# A tryptophan-rich site on an Mrr-like domain

A tryptophan on one of the target's helices was the landmark of this site, its broad indole ring set among other aromatic side chains, lysines and glutamates. The target was a restriction system protein with an Mrr-like N-terminal domain, from archaea of the TACK group, and its partner was a 94-residue helical minibinder. All structures and binding outcomes here came from computation, not from measurement.

Target sequence, possibly one domain of the full protein: MSEIVTKTLYDLLRDPEYGSIYAEILKFCREPKTKDEIERFVLEDLKATYEKTKVWPAYFIWELEKAGGLRWEGKWKTTEMGLKLIS

Starting binder: GVTKEDVFNAFKKLARKVAPEKEAEKIIAKLEREKRKVSANPAAHQVYGFLLSLIPDDPKTEKLAKALKAPMAKAQKAGNSLKDFRLALKKALQ

A model of the two together, with the target as the first chain:
């Protein structure tokens, strides 16, 4: 178990405030997506949940990348680890 | 104390340093139009997300987006404050 300041992908997905948004972004990016597509998805499709967060959607992309759930490959794509955790 | 405007000023200098002039000025112009949407006393990660939202998915500006990552990580470790984020941004300008 990690005791460092960096949250694991599991910790992100269990976050009581952001966890459902992280999960939906990982599902959305099973096919590669641009930053604009992800941001629009969060703002429009996840609006009811997102409005409670008070953060810009790009922050979620960075947290998922740092935790190993998303990778930049010319577009953003969910990693194998990310796919396993949302299945 | 350190304000969101102080962080914006450090970011503008960084953008001019690490992105081509035309792209940097477009990003800065967008910042000036939209900065009121950022709360008056934000945490560092809220400002970071805002700044990232200004930077397009474009190879010409990729270096700028990357340049924000280490400063934000440092600020997050130090307590997620504007003071720490601004300090880390200023160090990246060296």
């Amino acid at each position: 178990m990690s005791e460092i300041v960096t949250k694991t992908l599991y910790d992100l997905l269990r976050d009581p405030e952001y966890g459902s948004i992280y999960a939906e972004i990982l599902k959305f990016c099973r096919e590669p997506k641009t930053k604009d597509e992800i941001e629009r998805f969060v703002l429009e499709d996840l609006k009811a949940t997102y409005e409670k967060t008070k953060v810009w959607p790009a922050y979620f992309i960075w947290e998922l990348e740092k935790a190993g759930g998303l990778r930049w490959e010319g577009k953003w794509k969910t990693t194998e680890m990310g796919l396993k955790l949302i299945s | 104390g350190v304000t969101k405007e102080d962080v914006f000023n450090a970011f503008k200098k960084l953008a001019r340093k690490v992105a081509p002039e035309k792209e940097a000025e477009k990003i800065i112009a967008k910042l000036e139009r939209e900065k009121r949407k950022v709360s008056a006393n934000p945490a560092a990660h809220q400002v970071y997300g805002f700044l990232l939202s200004l930077i397009p998915d474009d190879p010409k500006t990729e270096k700028l987006a990357k340049a924000l990552k280490a400063p934000m990580a440092k600020a997050q470790k130090a307590g997620n404050s504007l003071k720490d984020f601004r300090l880390a941004l200023k160090k990246a300008l060296q």

Each mutant carried one change and was compared with the parent sequence, the best design up to that point.

## The binder's third helix and adjoining loop

The first mutant had alanine in place of Ile55, in the loop after the binder's third helix. The starting design could not be placed reliably on the target, so the isoleucine had no known partners. The change decreased the binder's predicted affinity. The mutant's position was equally uncertain, leaving no contacts to explain the loss.

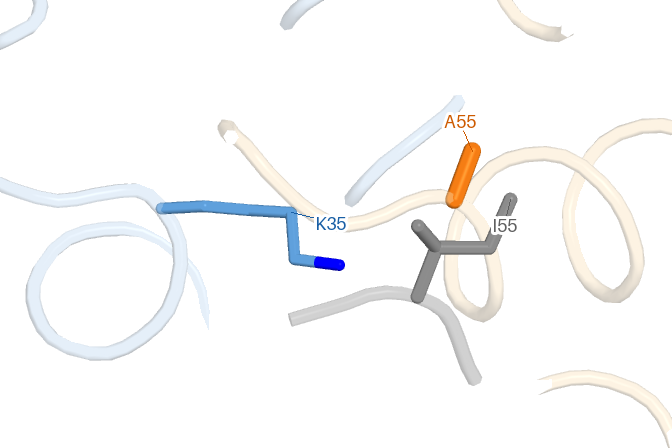
Alanine in place of the binder's Ile55, with target Lys35; in the close-ups, the old side chain is gray, the new one orange and the target's residues blue. These views use one predicted model apiece and draw its polar contacts as dashes; the description keeps to bonds found in a majority of the models.

Valine in place of Ser53 altered the third helix itself, where the serine likewise had no assignable contacts. The prediction flagged this mutant as probably a looser binder than the parent sequence, and it too lacked a dependable docking. Valine has no hydroxyl and its branched side chain fits helices poorly, either of which may have mattered.

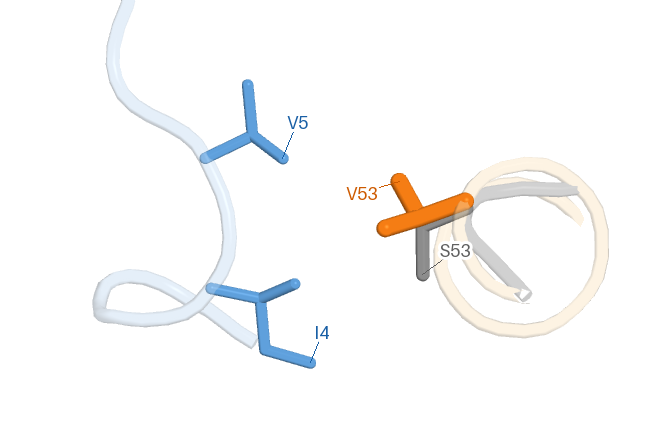
Valine in place of the binder's Ser53, with target Ile4 and Val5 and the old binder laid onto the new pose.

## The fourth and fifth helices

Lysine in place of Arg86 exchanged one positive side chain for another in the binder's fifth helix, with the arginine's surroundings still unresolved. Engagement with the target was expected to be preserved. No clear binding mode emerged, but the result was consistent with a conservative substitution.

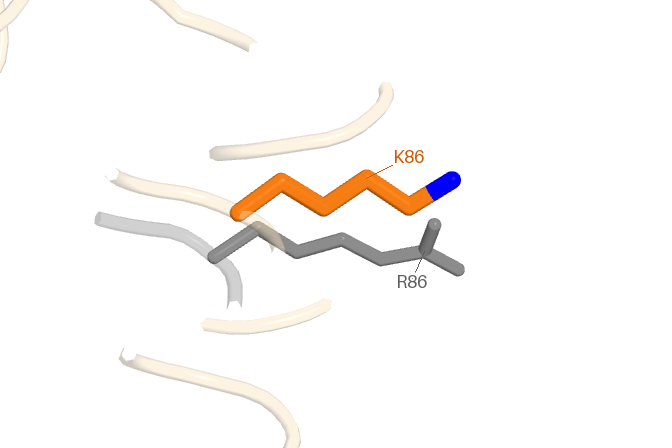
Lysine in place of the binder's Arg86, with no target residue close enough to draw.

Lysine in place of Ala78 added length and charge to the binder's fourth helix, at another position with no established partner. In this mutant, the modelled interaction was about as strong as before. The docking remained uncertain, and a lysine facing solvent would be one explanation for the tolerance.

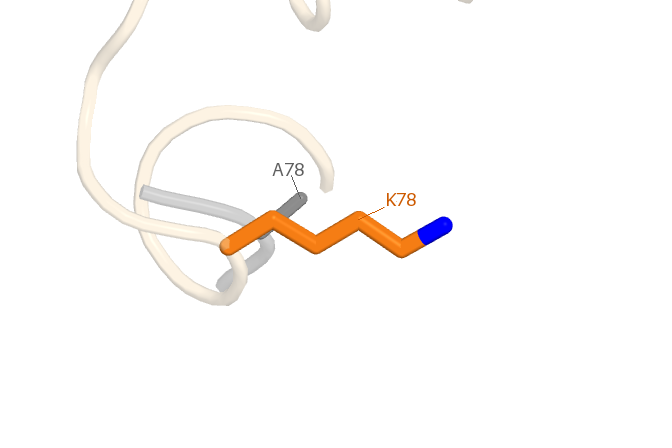
Lysine in place of the binder's Ala78, with no target residue close enough to draw.

Next door, glutamate in place of Lys77 reversed the charge of a binder residue whose contacts were also unknown. The model predicted essentially unaltered binding, again without a trustworthy placement. None of these changes was kept.

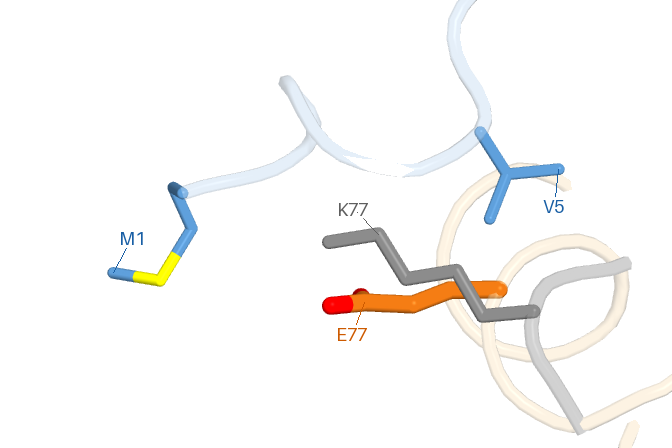
Glutamate in place of the binder's Lys77, with target Met1 and Val5.

Serine in place of Ala65 added a hydroxyl earlier in the same helix, where the alanine could not be located relative to the target. The change increased predicted affinity, and this mutant became the parent sequence. An interface could now be described, although the serine made no lasting contact with the target. Its effect was presumably indirect, perhaps on how the binder's helices sat together.

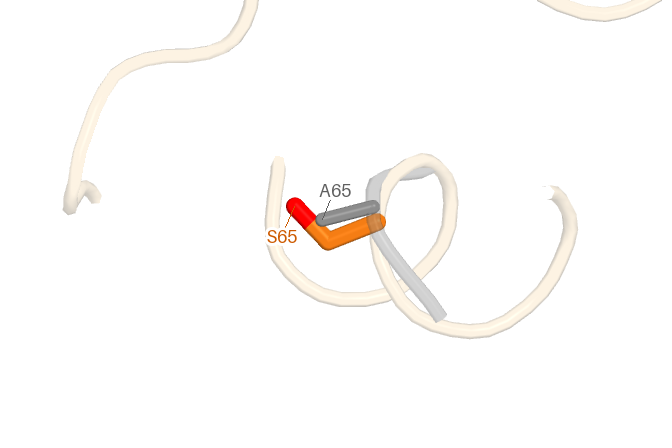
Serine in place of the binder's Ala65, with no target residue close enough to draw.

## The third helix along the aromatic face

The next mutant had lysine in place of Gln46. This binder glutamine had rested against the target's Lys54 and formed a hydrogen bond to its backbone. The mutant was predicted to bind more loosely than the parent sequence. The new lysine bonded instead to the backbone of target Thr53 and leaned on Val55. A neutral amide may have suited this loop better than a positive charge brought close to the target's own lysine.

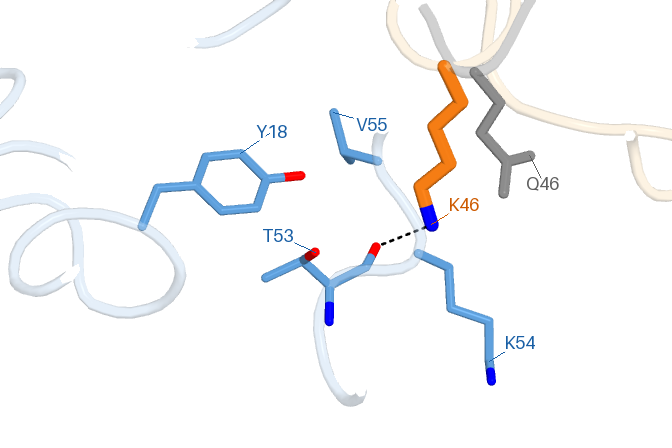
Lysine in place of the binder's Gln46, with target Tyr18, Thr53, Lys54 and Val55.

Tyrosine in place of Phe50 added a hydroxyl to a binder ring that had lain against the target's Trp56. Engagement was predicted to be impaired, and the mutant could no longer be docked with confidence. The position may have been too snug or too nonpolar for the extra group.

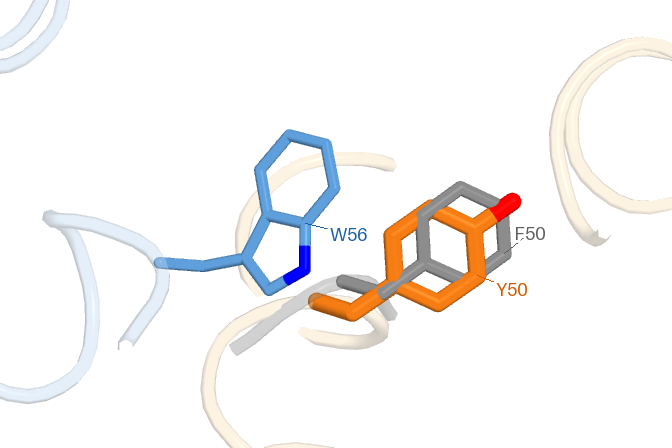
Tyrosine in place of the binder's Phe50, with target Trp56.

Phenylalanine in place of Leu52 enlarged a binder side chain that had touched the target's Ala58 and Trp62, while its backbone formed a hydrogen bond to target Lys35. The computed interaction was strengthened, and the change was carried forward. The ring retained those contacts and also pressed against Lys35, and this wider nonpolar coverage plausibly helped in this parent sequence. There were losses too: binder His45 left target Val55, and binder Ser53 gave up both its backbone bond to Lys35 and its contact with Trp56.

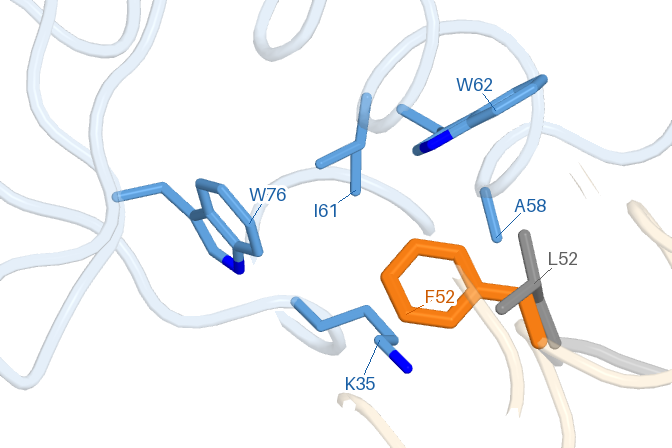
Phenylalanine in place of the binder's Leu52, with target Lys35, Ala58, Ile61, Trp62 and Trp76.

## The flanks of the interface and the supporting fold

Glutamate in place of Ala73 put a charge in the binder's fourth helix, where the alanine had only grazed the target's Trp62. The model predicted about the same binding, and the parent sequence stayed. The glutamate brushed the tryptophan just as lightly, suggesting an edge position with room for a longer side chain.

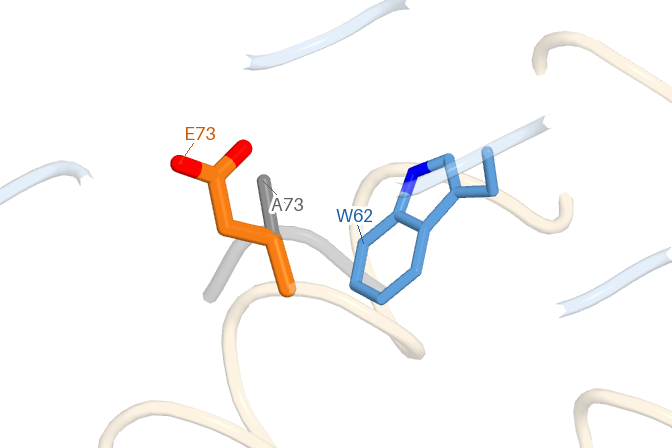
Glutamate in place of the binder's Ala73, with target Trp62.

Serine in place of Thr61 removed a methyl group from a binder loop residue that had no regular contact with the target. The change sharply decreased predicted affinity, and the binder's placement became unreliable. Target contacts did not explain this. The threonine may have steadied the loop between the third and fourth helices.

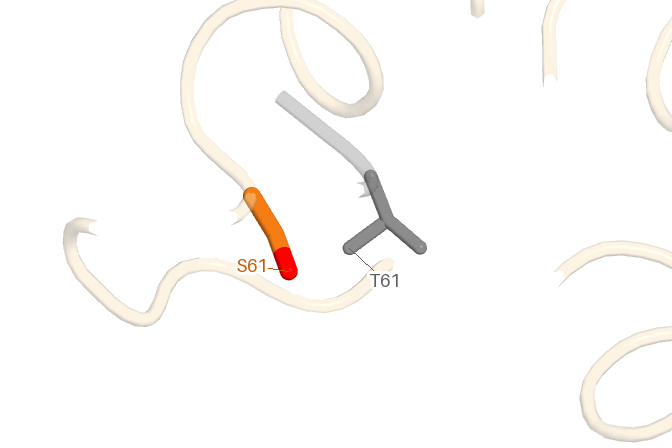
Serine in place of the binder's Thr61, with the mutant laid onto the earlier design's pose and no target residue close enough to draw.

Aspartate in place of Lys37 reversed a charge in the binder's second helix, where the lysine had just reached the target's Trp56. This mutant was expected to bind less tightly than the parent sequence. The aspartate sat more fully against Trp56, but other contacts shifted. Binder Tyr48, Phe52 and Asp57 lost touch with target Tyr59, Trp62 and Trp72, respectively. Asp57 gained a hydrogen bond to the backbone of target Asp36, which brought two negative charges close together. That repulsion and the lost aromatic packing probably outweighed the gains.

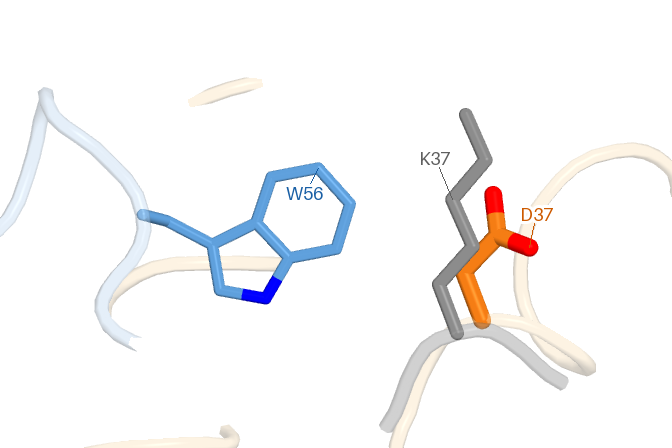
Aspartate in place of the binder's Lys37, with target Trp56.

Valine in place of Ala15 added bulk to the binder's first helix, at a residue with no persistent target contact. Engagement was expected to be enhanced, and this mutant became the parent sequence. The valine also stayed out of the interface, but binder Phe52 now reached target Ile61. Fuller packing within the binder may have adjusted how its third helix was presented.

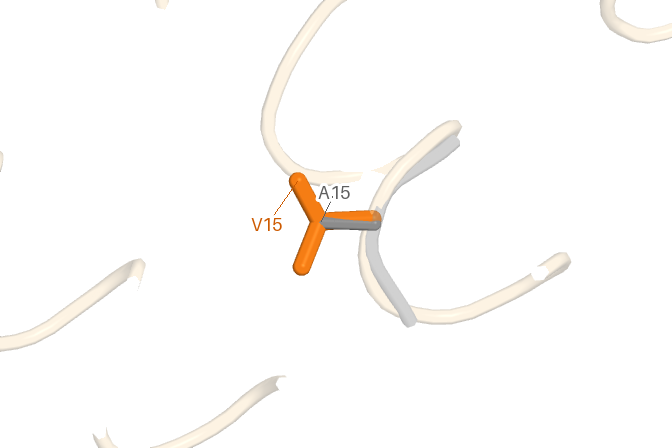
Valine in place of the binder's Ala15, with no target residue close enough to draw.

Arginine in place of Lys69 retained a positive charge in the binder's fourth helix. The lysine had lain against the target's Trp62 while forming a salt bridge with Glu65. In this mutant, the modelled interaction was greatly weakened. The arginine kept the salt bridge, but rested on Glu65 and Trp76 instead of Trp62, and binder Tyr48 lost contact with target Tyr59. Charge alone was apparently not enough: lysine's slender carbon chain could cover the indole while its tip reached the acid, a fit the broader arginine did not reproduce.

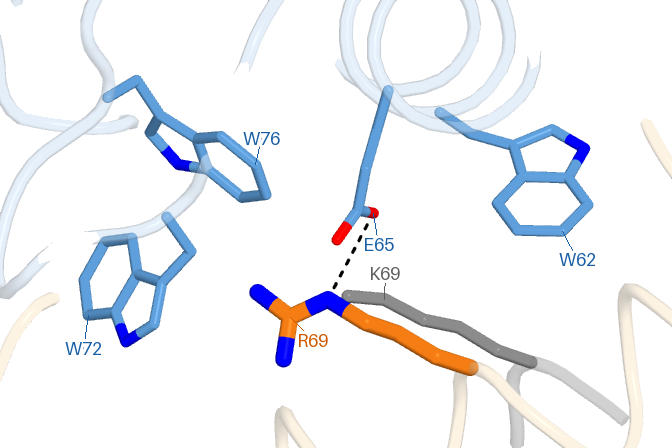
Arginine in place of the binder's Lys69, with target Trp62, Glu65, Trp72 and Trp76.

## The nonpolar contacts with target Trp62 and Trp56

Leucine in place of Phe52 restored the binder's original residue. The phenylalanine had touched the target's Lys35, Ala58, Ile61 and Trp62, with a backbone hydrogen bond to Lys35. The model predicted improved binding, and the change was kept. Leucine held that bond and the contacts with Ala58 and Trp62. Binder Ser53 regained its backbone bond to Lys35 and its contact with Trp56, while binder His45 formed a hydrogen bond to target Tyr18.

The two comparisons at position 52 thus pointed in opposite directions, and the only other difference between them was the binder's Val15. With valine there, the smaller leucine may have let the whole helix settle better than the ring did.

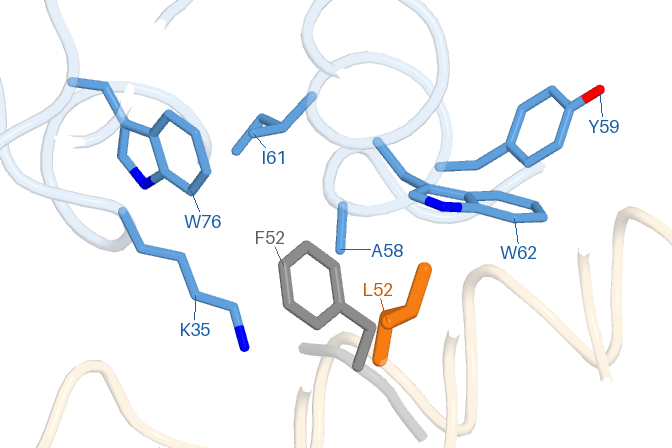
Leucine in place of the binder's Phe52, with target Lys35, Ala58, Tyr59, Ile61, Trp62 and Trp76.

Valine in place of Phe50 removed the binder ring that still rested on the target's Trp56. The change markedly decreased predicted affinity and was discarded. No reliable docking remained. Taken with the tyrosine mutant, this suggested that the position needed both the broad face of a ring and the absence of a polar tip.

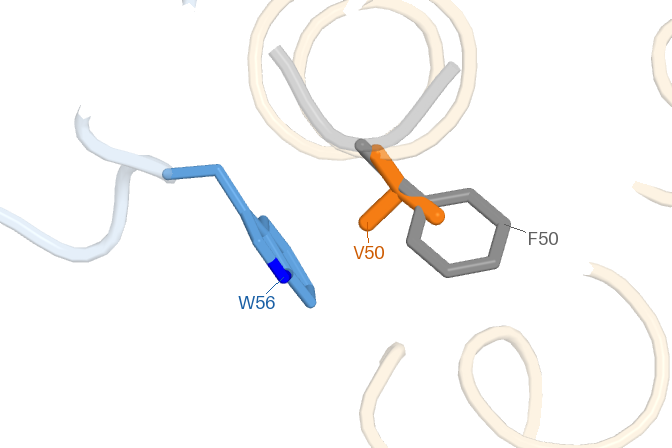
Valine in place of the binder's Phe50, with target Trp56 and the mutant laid onto the earlier design's pose.

## What the target favored

The best design overall had serine in place of Ala65 and valine in place of Ala15, with leucine back at position 52. It was predicted to bind far better than the starting design, through a confidently modelled interface, although neither new side chain made steady contact with the target.

Final binder: GVTKEDVFNAFKKLVRKVAPEKEAEKIIAKLEREKRKVSANPAAHQVYGFLLSLIPDDPKTEKLSKALKAPMAKAQKAGNSLKDFRLALKKALQ

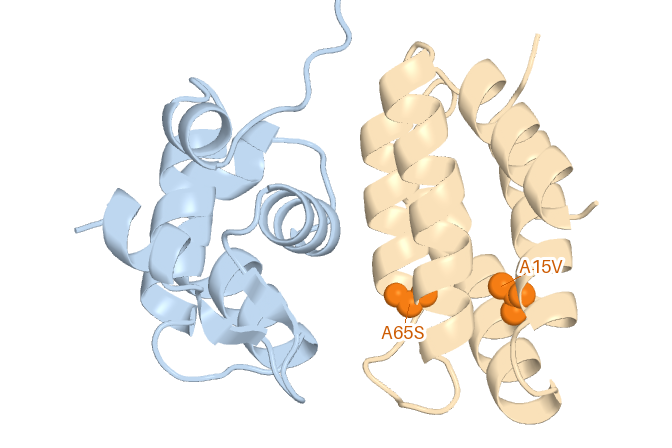
The whole final complex, with the target pale blue, the binder pale orange and side chains that differ from the start as orange spheres.

The predictions favored a binder that covered two target tryptophans. Target Trp56 was met by the binder's Phe50, along with Lys37, Val38 and Ser53. Target Trp62 was surrounded by the binder's Tyr48, Leu52, Lys69, Met72 and Gln76. Position 50 did best with a plain aromatic ring, and position 69 with a lysine that both lay on Trp62 and paired with target Glu65. Position 52 accepted either large nonpolar residue tried, with leucine preferred once Val15 was present.

Polar contacts framed this packing. Target Lys35 formed hydrogen bonds with the backbone of binder residues 52, 53 and 55, and its own backbone bonded to binder Asp57, which also touched target Trp72. Binder Gln46 held the backbone of target Lys54, His45 bonded to target Tyr18, and Gln76 bonded to target Glu63 and Lys66. Several of these binder positions were never varied, so their roles rested on the modelled structure alone.

The predictions argued most strongly against valine at binder position 50, arginine at 69 and serine at 61. They also disfavored tyrosine at 50, lysine at 46 and aspartate at 37, and, in the poorly placed starting design, valine at 53 and alanine at 55. Changes at 73, 77, 78 and 86 made little difference. Overall, the predictions favored closely fitted contacts on the target's tryptophans, supported by a binder fold containing Val15, Thr61 and Ser65.